Client: The target is Gp65 from Burkholderia: MSEIACIELSSVPEPLRAIAASRVDDVSGDRLVAFTGCPVIGREADHGEIEFSFPRGVDLRESFIDWMLYWGIPFRVFM

The starting antibody Fv is: VH: QVQLVQSGAEVKKPGSSVKVSCKASGGTYDYPAIHWVRQAPGQGLEWIGRIVIVLDSTNYNQKFKGRATITADKSTSTAYMELSSLRSEDTAVYYCARNENYGGKLNTYWGQGTLVTVSS VL: QIQLTQSPSSLSASVGDRVTITCSASSSVKPGYWYQQKPGKAPKAWIYYASNLVSGVPSRFSGSGSGTDYTLTISSLQPEDFATYYCQQGQKSPWTFGGGTKVEIK

Structure prediction before any mutation:
């Protein structure tokens, strides 16, 4: 079972929010969100939150963590 | 308001170890990361490493790999940095630091610093 | 490892002068951070994402740049601005700082 990072969209810096790409996934119906420089695609959740599944590979996992830390994006973790 | 309070100054002999604590209080979200940075007298800033406490994920500057160990205690909101095999060039002020994000507006909070003096 | 080169390493200026500090990265980085440090004190966050002022920083400060070249500018130097300024990148591990620019009173 993969760990999930959950962030509040309002905590994402405006430059990233302004140019974020989104689309609805045809199979799941989820709204997917891609942020510049982020190696992981997010999924919109309730109440203005974005969920990310942590990658299994160590390099991508650390790159995703460092992306959040670089932009100062606070996150919660759950299963 | 976030406050970071560090343990007091230490005088150490070469070859020994030092463990500096950093207790965090305040803030608006889960504990994302505590960074450790040092500054030798009259010198610039040097990043030692960081811990993401909720993930128990550490990353170190390769210069300190094998000598630095960063840990945390979630129950006390306290991070620790231990540096072993001390040398005179490790004499520095050691800081902990934490970024905060208030609706996309950043600030960085620093501890008051801990002077570690290594002399024989 | 990304090296940050600040220029100049020190400068001497008068109150009211325009001051420009540069930071050059050894490879392209995302918008960086600037810190102000006064003697005996911990650094203070000053500018984030290359151009955003931390809350409480006076409007005479500005930041700009992208890719490898970043600047911090003080439009009219004030007595409280005499300090050492550091640029920093955290995009790639290890986090690195510039060597600092000490701004002194002439």
């Amino acid at each position: 079972m993969s760990e999930i990072a959950c962030i509040e969209l309002s905590s994402v810096p405006e430059p990233l929010r302004a140019i974020a790409a989104s689309r609805v996934d045809d199979v799941s119906g989820d709204r997917l969100v891609a942020f510049t420089g982020c190696p992981v695609i997010g999924r919109e959740a309730d109440h203005g939150e974005i969920e990310f599944s942590f990658p299994r590979g160590v390099d991508l996992r650390e790159s995703f963590i460092d992306w959040m830390l670089y932009w100062g994006i606070p996150f919660r973790v759950f299963m | 308001q976030v406050q970071l309070v560090q343990s007091g100054a230490e005088v150490k002999k070469p070859g020994s170890s030092v463990k500096v604590s950093c207790k965090a209080s305040g803030g608006t979200y889960d504990y994302p990361a505590i960074h450790w940075v040092r500054q030798a007298p009259g010198q610039g800033l040097e990043w030692i490493g960081r811990i993401v406490i909720v993930l128990d994920s550490t990353n170190y500057n390769q210069k300190f790999k094998g000598r630095a160990t960063i840990t945390a205690d979630k129950s006390t909101s306290t991070a620790y940095m231990e540096l072993s095999s001390l040398r005179s060039e490790d004499t520095a002020v050691y800081y902990c630091a934490r970024n905060e994000n208030y609706g996309g507006k950043l600030n960085t909070y620093w501890g008051q610093g801990t002077l570690v003096t290594v002399s024989s | 490892q990304i090296q940050l080169t600040q220029s100049p390493s020190s400068l001497s200026a008068s109150v009211g002068d325009r001051v420009t500090i540069t930071c050059s990265a050894s490879s392209s980085v995302k918008p960086g951070y600037w810190y102000q440090q006064k003697p005996g004190k911990a650094p203070k966050a000053w500018i984030y994402y290359a151009s955003n002022l931390v809350s409480g920083v006076p409007s005479r400060f500005s930041g700009s740049g992208s890719g490898t070249d970043y600047t911090l500018t003080i439009s009219s130097l004030q007595p409280e601005d005499f300090a050492t300024y550091y640029c920093q990148q955290g995009q790639k591990s290890p986090w690195t700082f510039g060597g600092g620019t000490k701004v002194e009173i002439k």

Consultant: All structures and binding outcomes discussed here are computed predictions, not measurements.

Client: Numbering each chain sequentially, what does heavy-chain Y29F+R50K do?

Consultant: It is predicted to bind more weakly. Originally, heavy-chain Tyr29 rests on target Pro74, while heavy-chain Arg50 forms salt bridges with target Glu62 and Asp66. Lysine keeps the charge but may span two acids less well. The variant has no reliable placement, and neither mutation is isolated.

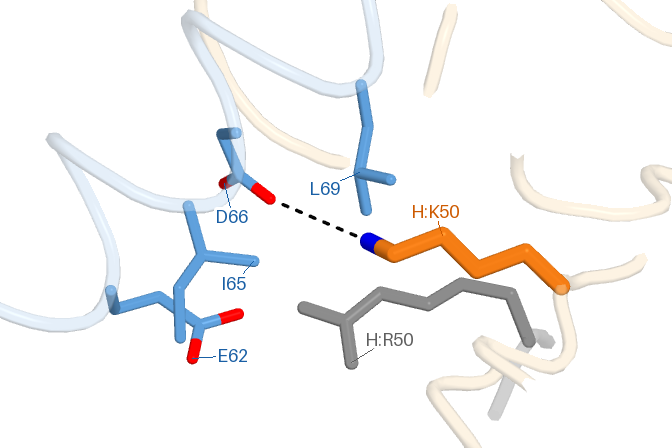
Heavy-chain R50K near target Glu62 and Asp66, with the old side chain gray, the new one orange and target residues blue. The close-ups each come from a single predicted structure, whose polar contacts are dashed; the text follows the consensus of the predictions, so the two can differ.

Client: What about heavy-chain S57M+L106I?

Consultant: The pair is predicted to bind more weakly than the start. Heavy-chain Ser57 hydrogen-bonds to target Glu62, and heavy-chain Leu106 lies against target Gly72. Methionine lacks serine's hydroxyl, a possible cost, but the new contacts are uncertain.

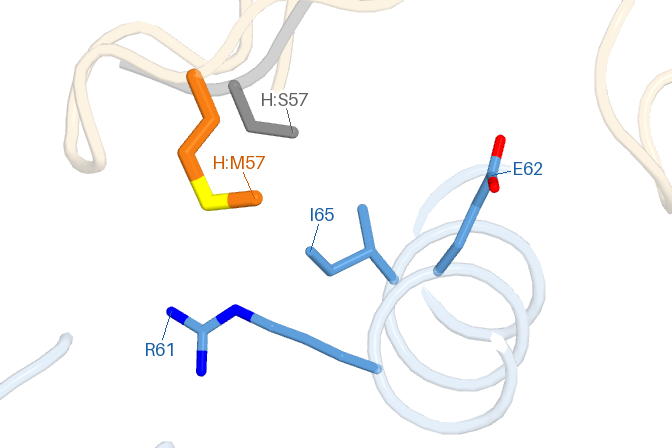
Heavy-chain S57M near target Arg61, Glu62 and Ile65.

Client: And heavy-chain L55W+N101D?

Consultant: This variant is predicted to bind far more weakly. Heavy-chain Leu55 nestles among target Phe54, Ile65, Phe75 and Val77, and heavy-chain Asn101 hydrogen-bonds to the target backbone at Ser11 and Gly72. Tryptophan may crowd that hydrophobic patch, and aspartate loses the amide's hydrogen-bond donor, though no dependable structure confirms either explanation.

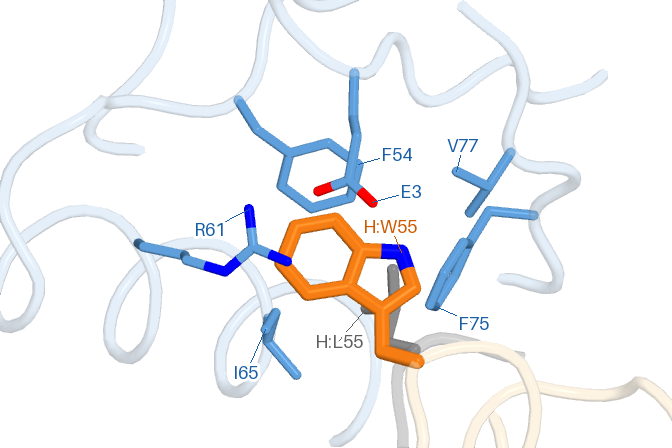
Heavy-chain L55W, overlaid on the earlier design's pose, near target Phe54, Ile65, Phe75 and Val77.

Client: How does light-chain P31A fare?

Consultant: Predicted binding is about unchanged. The proline makes no consistent target contact. Alanine grazes target Tyr70, and light-chain Gln91 gains a hydrogen bond to that residue, without evident benefit. The mutation is not kept.

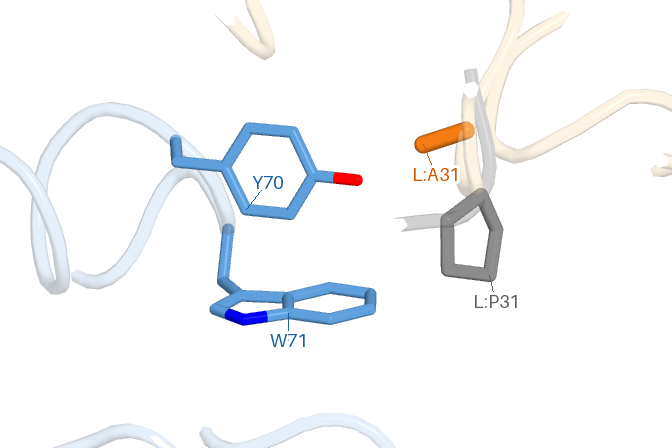
Light-chain P31A near target Tyr70 and Trp71.

Client: What happens with heavy-chain S57H + light-chain Y49K?

Consultant: That design is predicted to bind much more weakly, and its position on the target is unclear. Light-chain Tyr49 lies against target Pro13 and Trp71 and hydrogen-bonds to the latter's backbone. Lysine probably replaces that ring poorly, but histidine may also disturb the bond from heavy-chain position 57 to target Glu62.

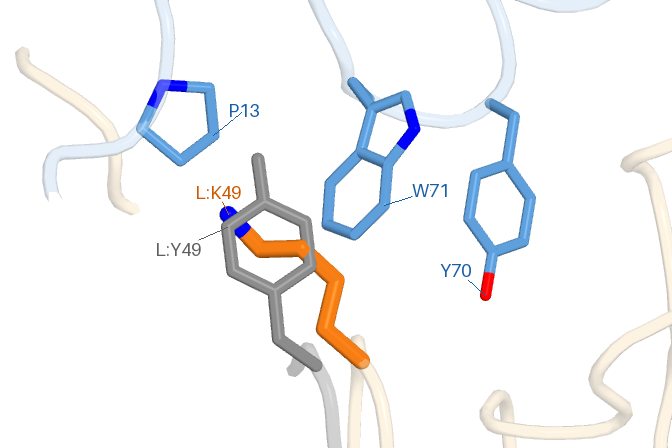
Light-chain Y49K near target Pro13, Tyr70 and Trp71.

Client: And heavy-chain N99V+L106Y?

Consultant: Compared with the start, it is predicted to bind more weakly. Heavy-chain Asn99 only brushes target Leu69, while heavy-chain Leu106 meets target Gly72. Tyrosine might be too bulky there, but the variant's geometry is too uncertain to tell.

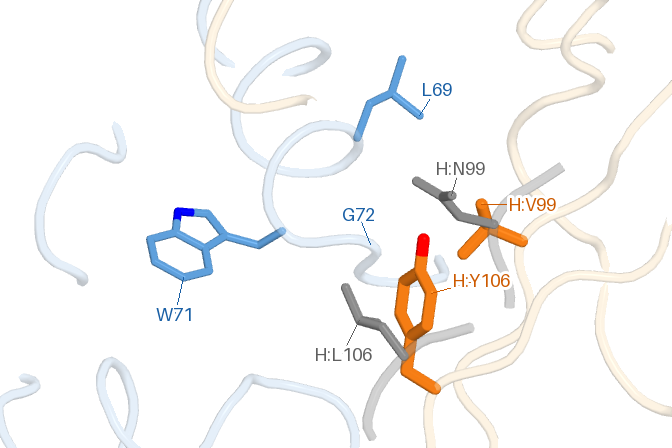
Heavy-chain N99V+L106Y near target Leu69, Trp71 and Gly72.

Client: What does heavy-chain I53L + light-chain K30L give?

Consultant: It is predicted to bind about as tightly as the start. Neither residue at heavy-chain position 53 steadily contacts the target. Light-chain Leu30 keeps lysine's backbone hydrogen bond to target Tyr70 and adds packing against target Tyr70 and Trp71. Heavy-chain Leu106 loses target Gly72, perhaps offsetting that.

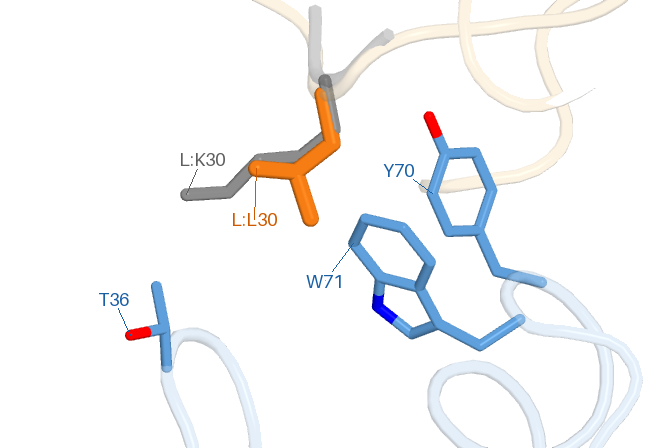
Light-chain K30L near target Thr36, Tyr70 and Trp71.

Client: How about heavy-chain N59Q + light-chain K30V?

Consultant: Again, predicted binding stays level. Heavy-chain Asn59 skims target Asp66, and glutamine adds only a light touch on target Glu62. Light-chain Val30 keeps the backbone bond and meets target Trp71, while light-chain Pro31 settles against target Tyr70. However, heavy-chain Val52 and Leu106 lose their packing with target Phe75 and Gly72, respectively.

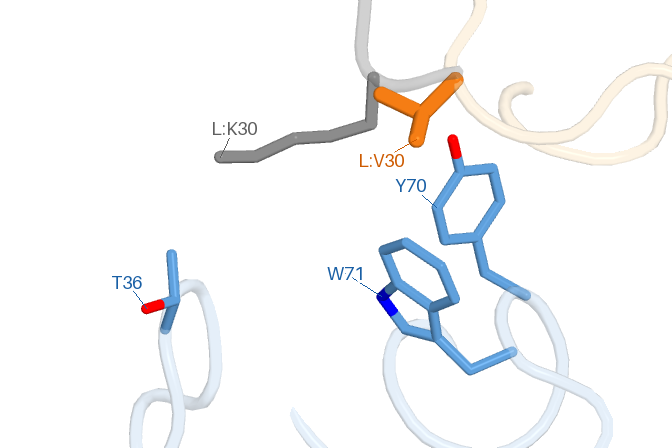
Light-chain K30V near target Thr36, Tyr70 and Trp71.

Client: What does heavy-chain R50L do alone?

Consultant: The Fv is predicted to bind far more weakly, with no trustworthy placement. Arginine both leans on target Leu69 and pairs with target Glu62 and Asp66, whereas leucine cannot form salt bridges. Together with the lysine trial, this suggests that the acidic patch favors arginine's charge and its broad, forked tip.

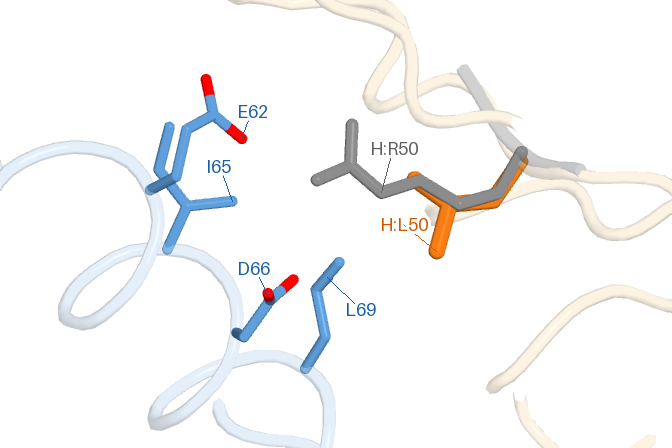
Heavy-chain R50L, overlaid on the earlier design's pose, near target Glu62, Asp66 and Leu69.

Client: And heavy-chain S57G+G104L?

Consultant: This pair is predicted to bind much more weakly, so the start remains the best design so far. Glycine removes the hydroxyl that bonds to target Glu62. Heavy-chain Gly104 grazes target Ser10 and Ser11, where leucine may not fit. Both explanations are tentative, since the new contacts are unresolved.

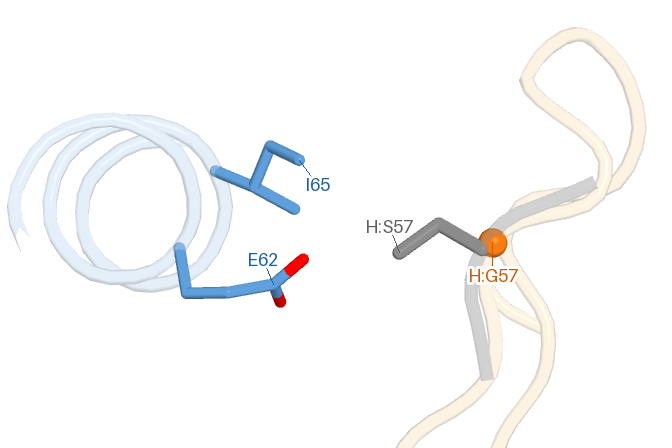
Heavy-chain S57G, overlaid on the earlier design's pose, near target Glu62 and Ile65.

Client: What comes of heavy-chain P32Y+N101S?

Consultant: It is predicted to bind more tightly, and both mutations carry forward. Heavy-chain Pro32 hardly reaches target Leu69, whereas tyrosine rests on target Pro74. Heavy-chain Ser101 keeps the hydrogen bond to target Ser11, bonds backbone to backbone with target Gly72, and contacts target Pro13 instead of Pro74.

Heavy-chain Asn99 gains a hydrogen bond to the target backbone at Tyr70, as does heavy-chain Gly104 at Ser10 and Glu14, although some packing elsewhere is lost. The smaller serine may let its loop settle closer, but neither mutation can take sole credit.

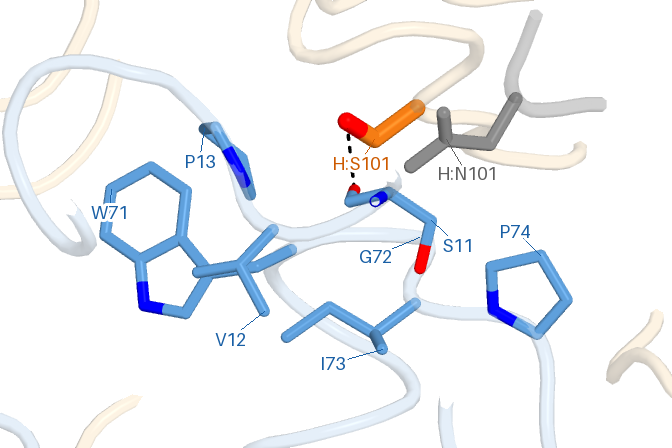
Heavy-chain N101S near target Ser11, Pro13, Gly72 and Pro74.

Client: On that design, what does heavy-chain A33G do?

Consultant: The result is predicted to bind more tightly and becomes the best design so far. Alanine's methyl presses on target Leu69, which glycine only brushes, so the contacts do not explain the gain. Extra room or backbone freedom is a possibility.

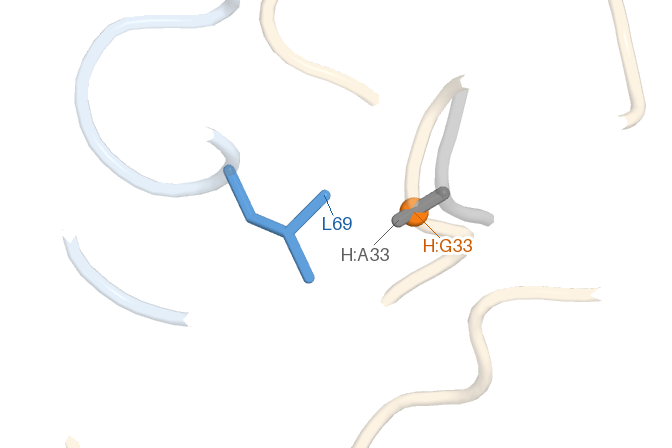
Heavy-chain A33G near target Leu69.

Client: What about heavy-chain S101N + light-chain N52S?

Consultant: This combination is predicted to bind far more weakly and is dropped. Restored heavy-chain Asn101 sits against target Ser11 rather than Pro13, and the hydrogen bonds from heavy-chain Asn99 to target Tyr70 and heavy-chain Gly104 to target Glu14 disappear. That fits the loop preferring serine, but shortening light-chain Asn52 also loosens its contact with target Pro15.

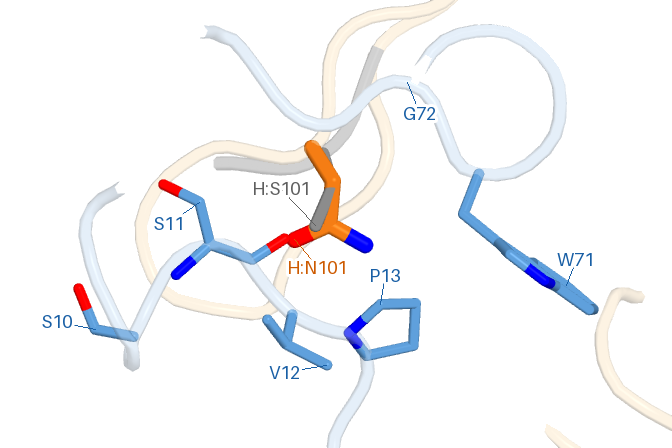
Heavy-chain S101N near target Ser11, Pro13 and Gly72.

Client: And heavy-chain N99M + light-chain K30I?

Consultant: With both, the design is predicted to bind more tightly, so both are kept. Heavy-chain Met99 trades asparagine's hydrogen bond to target Tyr70 for packing against it. Light-chain Lys30 only skims target Thr36 and Gly37, while isoleucine fits against target Thr36 and Trp71. Among other shifts, heavy-chain Tyr31 gains target Phe75 and Val77, and heavy-chain Tyr29 replaces Tyr32 against target Pro74.

Nonpolar side chains plausibly suit the target's aromatic rings. Still, earlier trials with hydrophobic residues at these positions bring no gain, so shape or accompanying mutations probably matter.

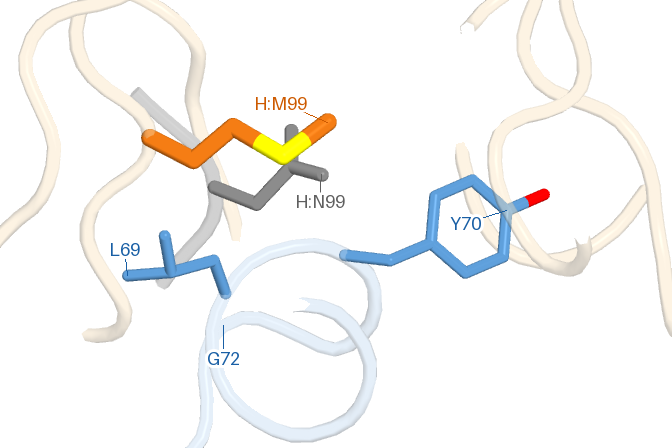
Heavy-chain N99M near target Leu69, Tyr70 and Gly72.

Client: How does heavy-chain Y31F + light-chain Q91L fare?

Consultant: It is predicted to bind much more weakly than the best design so far. Heavy-chain Phe31 keeps tyrosine's packing with target Phe75 and Arg76, but loses both the packing with target Val77 and the hydrogen bond to its backbone. Light-chain Leu91 meets target Tyr70 more fully than glutamine does, while heavy-chain Arg50 loses contact with target Ile65 and the Glu62 backbone. The missing hydroxyl is a plausible cause, though not an isolated one.

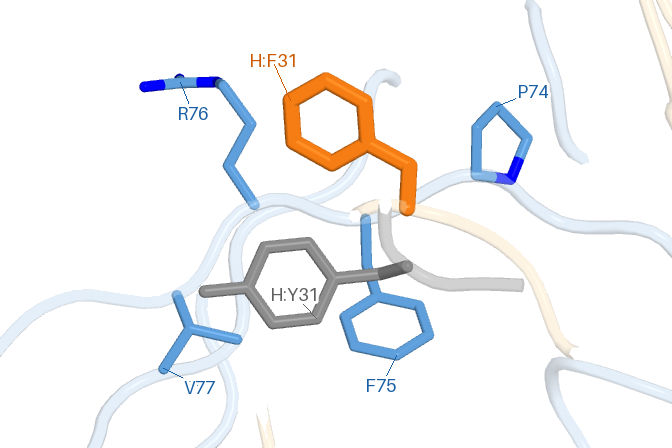
Heavy-chain Y31F near target Phe75, Arg76 and Val77.

Client: Which design is best overall?

Consultant: The one with heavy-chain P32Y+A33G+N99M+N101S and light-chain K30I. It is predicted to bind far more tightly than the start, with a confidently modelled interface: VH: QVQLVQSGAEVKKPGSSVKVSCKASGGTYDYYGIHWVRQAPGQGLEWIGRIVIVLDSTNYNQKFKGRATITADKSTSTAYMELSSLRSEDTAVYYCARMESYGGKLNTYWGQGTLVTVSS VL: QIQLTQSPSSLSASVGDRVTITCSASSSVIPGYWYQQKPGKAPKAWIYYASNLVSGVPSRFSGSGSGTDYTLTISSLQPEDFATYYCQQGQKSPWTFGGGTKVEIK

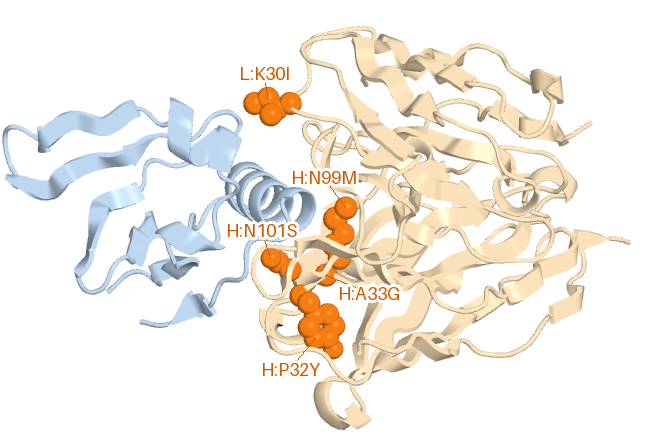
The final complex, with the target pale blue, the binder pale orange and side chains that differ from the start as orange spheres.

Client: What does this target want from a binder?

Consultant: At target Glu62 and Asp66, the predictions favor positively charged heavy-chain Arg50, supported by hydrogen bonds from heavy-chain Ser57 and Asn59. Around target Leu69, Tyr70 and Trp71, they favor nonpolar and aromatic partners: heavy-chain Val52 and Met99, and light-chain Ile30, Tyr33 and Tyr49. The target stretch from Pro74 to Val77 takes heavy-chain Tyr29, Tyr31 and Leu55. Several of these tyrosines both pack and hydrogen-bond to the target backbone.

The predictions also favor small residues at heavy-chain position 33 and probably 101. They argue most directly against swapping heavy-chain Arg50 for leucine. With less certainty, because those mutations come in pairs, they discourage removing the hydroxyls of heavy-chain Tyr31 or Ser57, enlarging heavy-chain Leu55 or Gly104, and putting a charge at heavy-chain position 101 or light-chain position 49.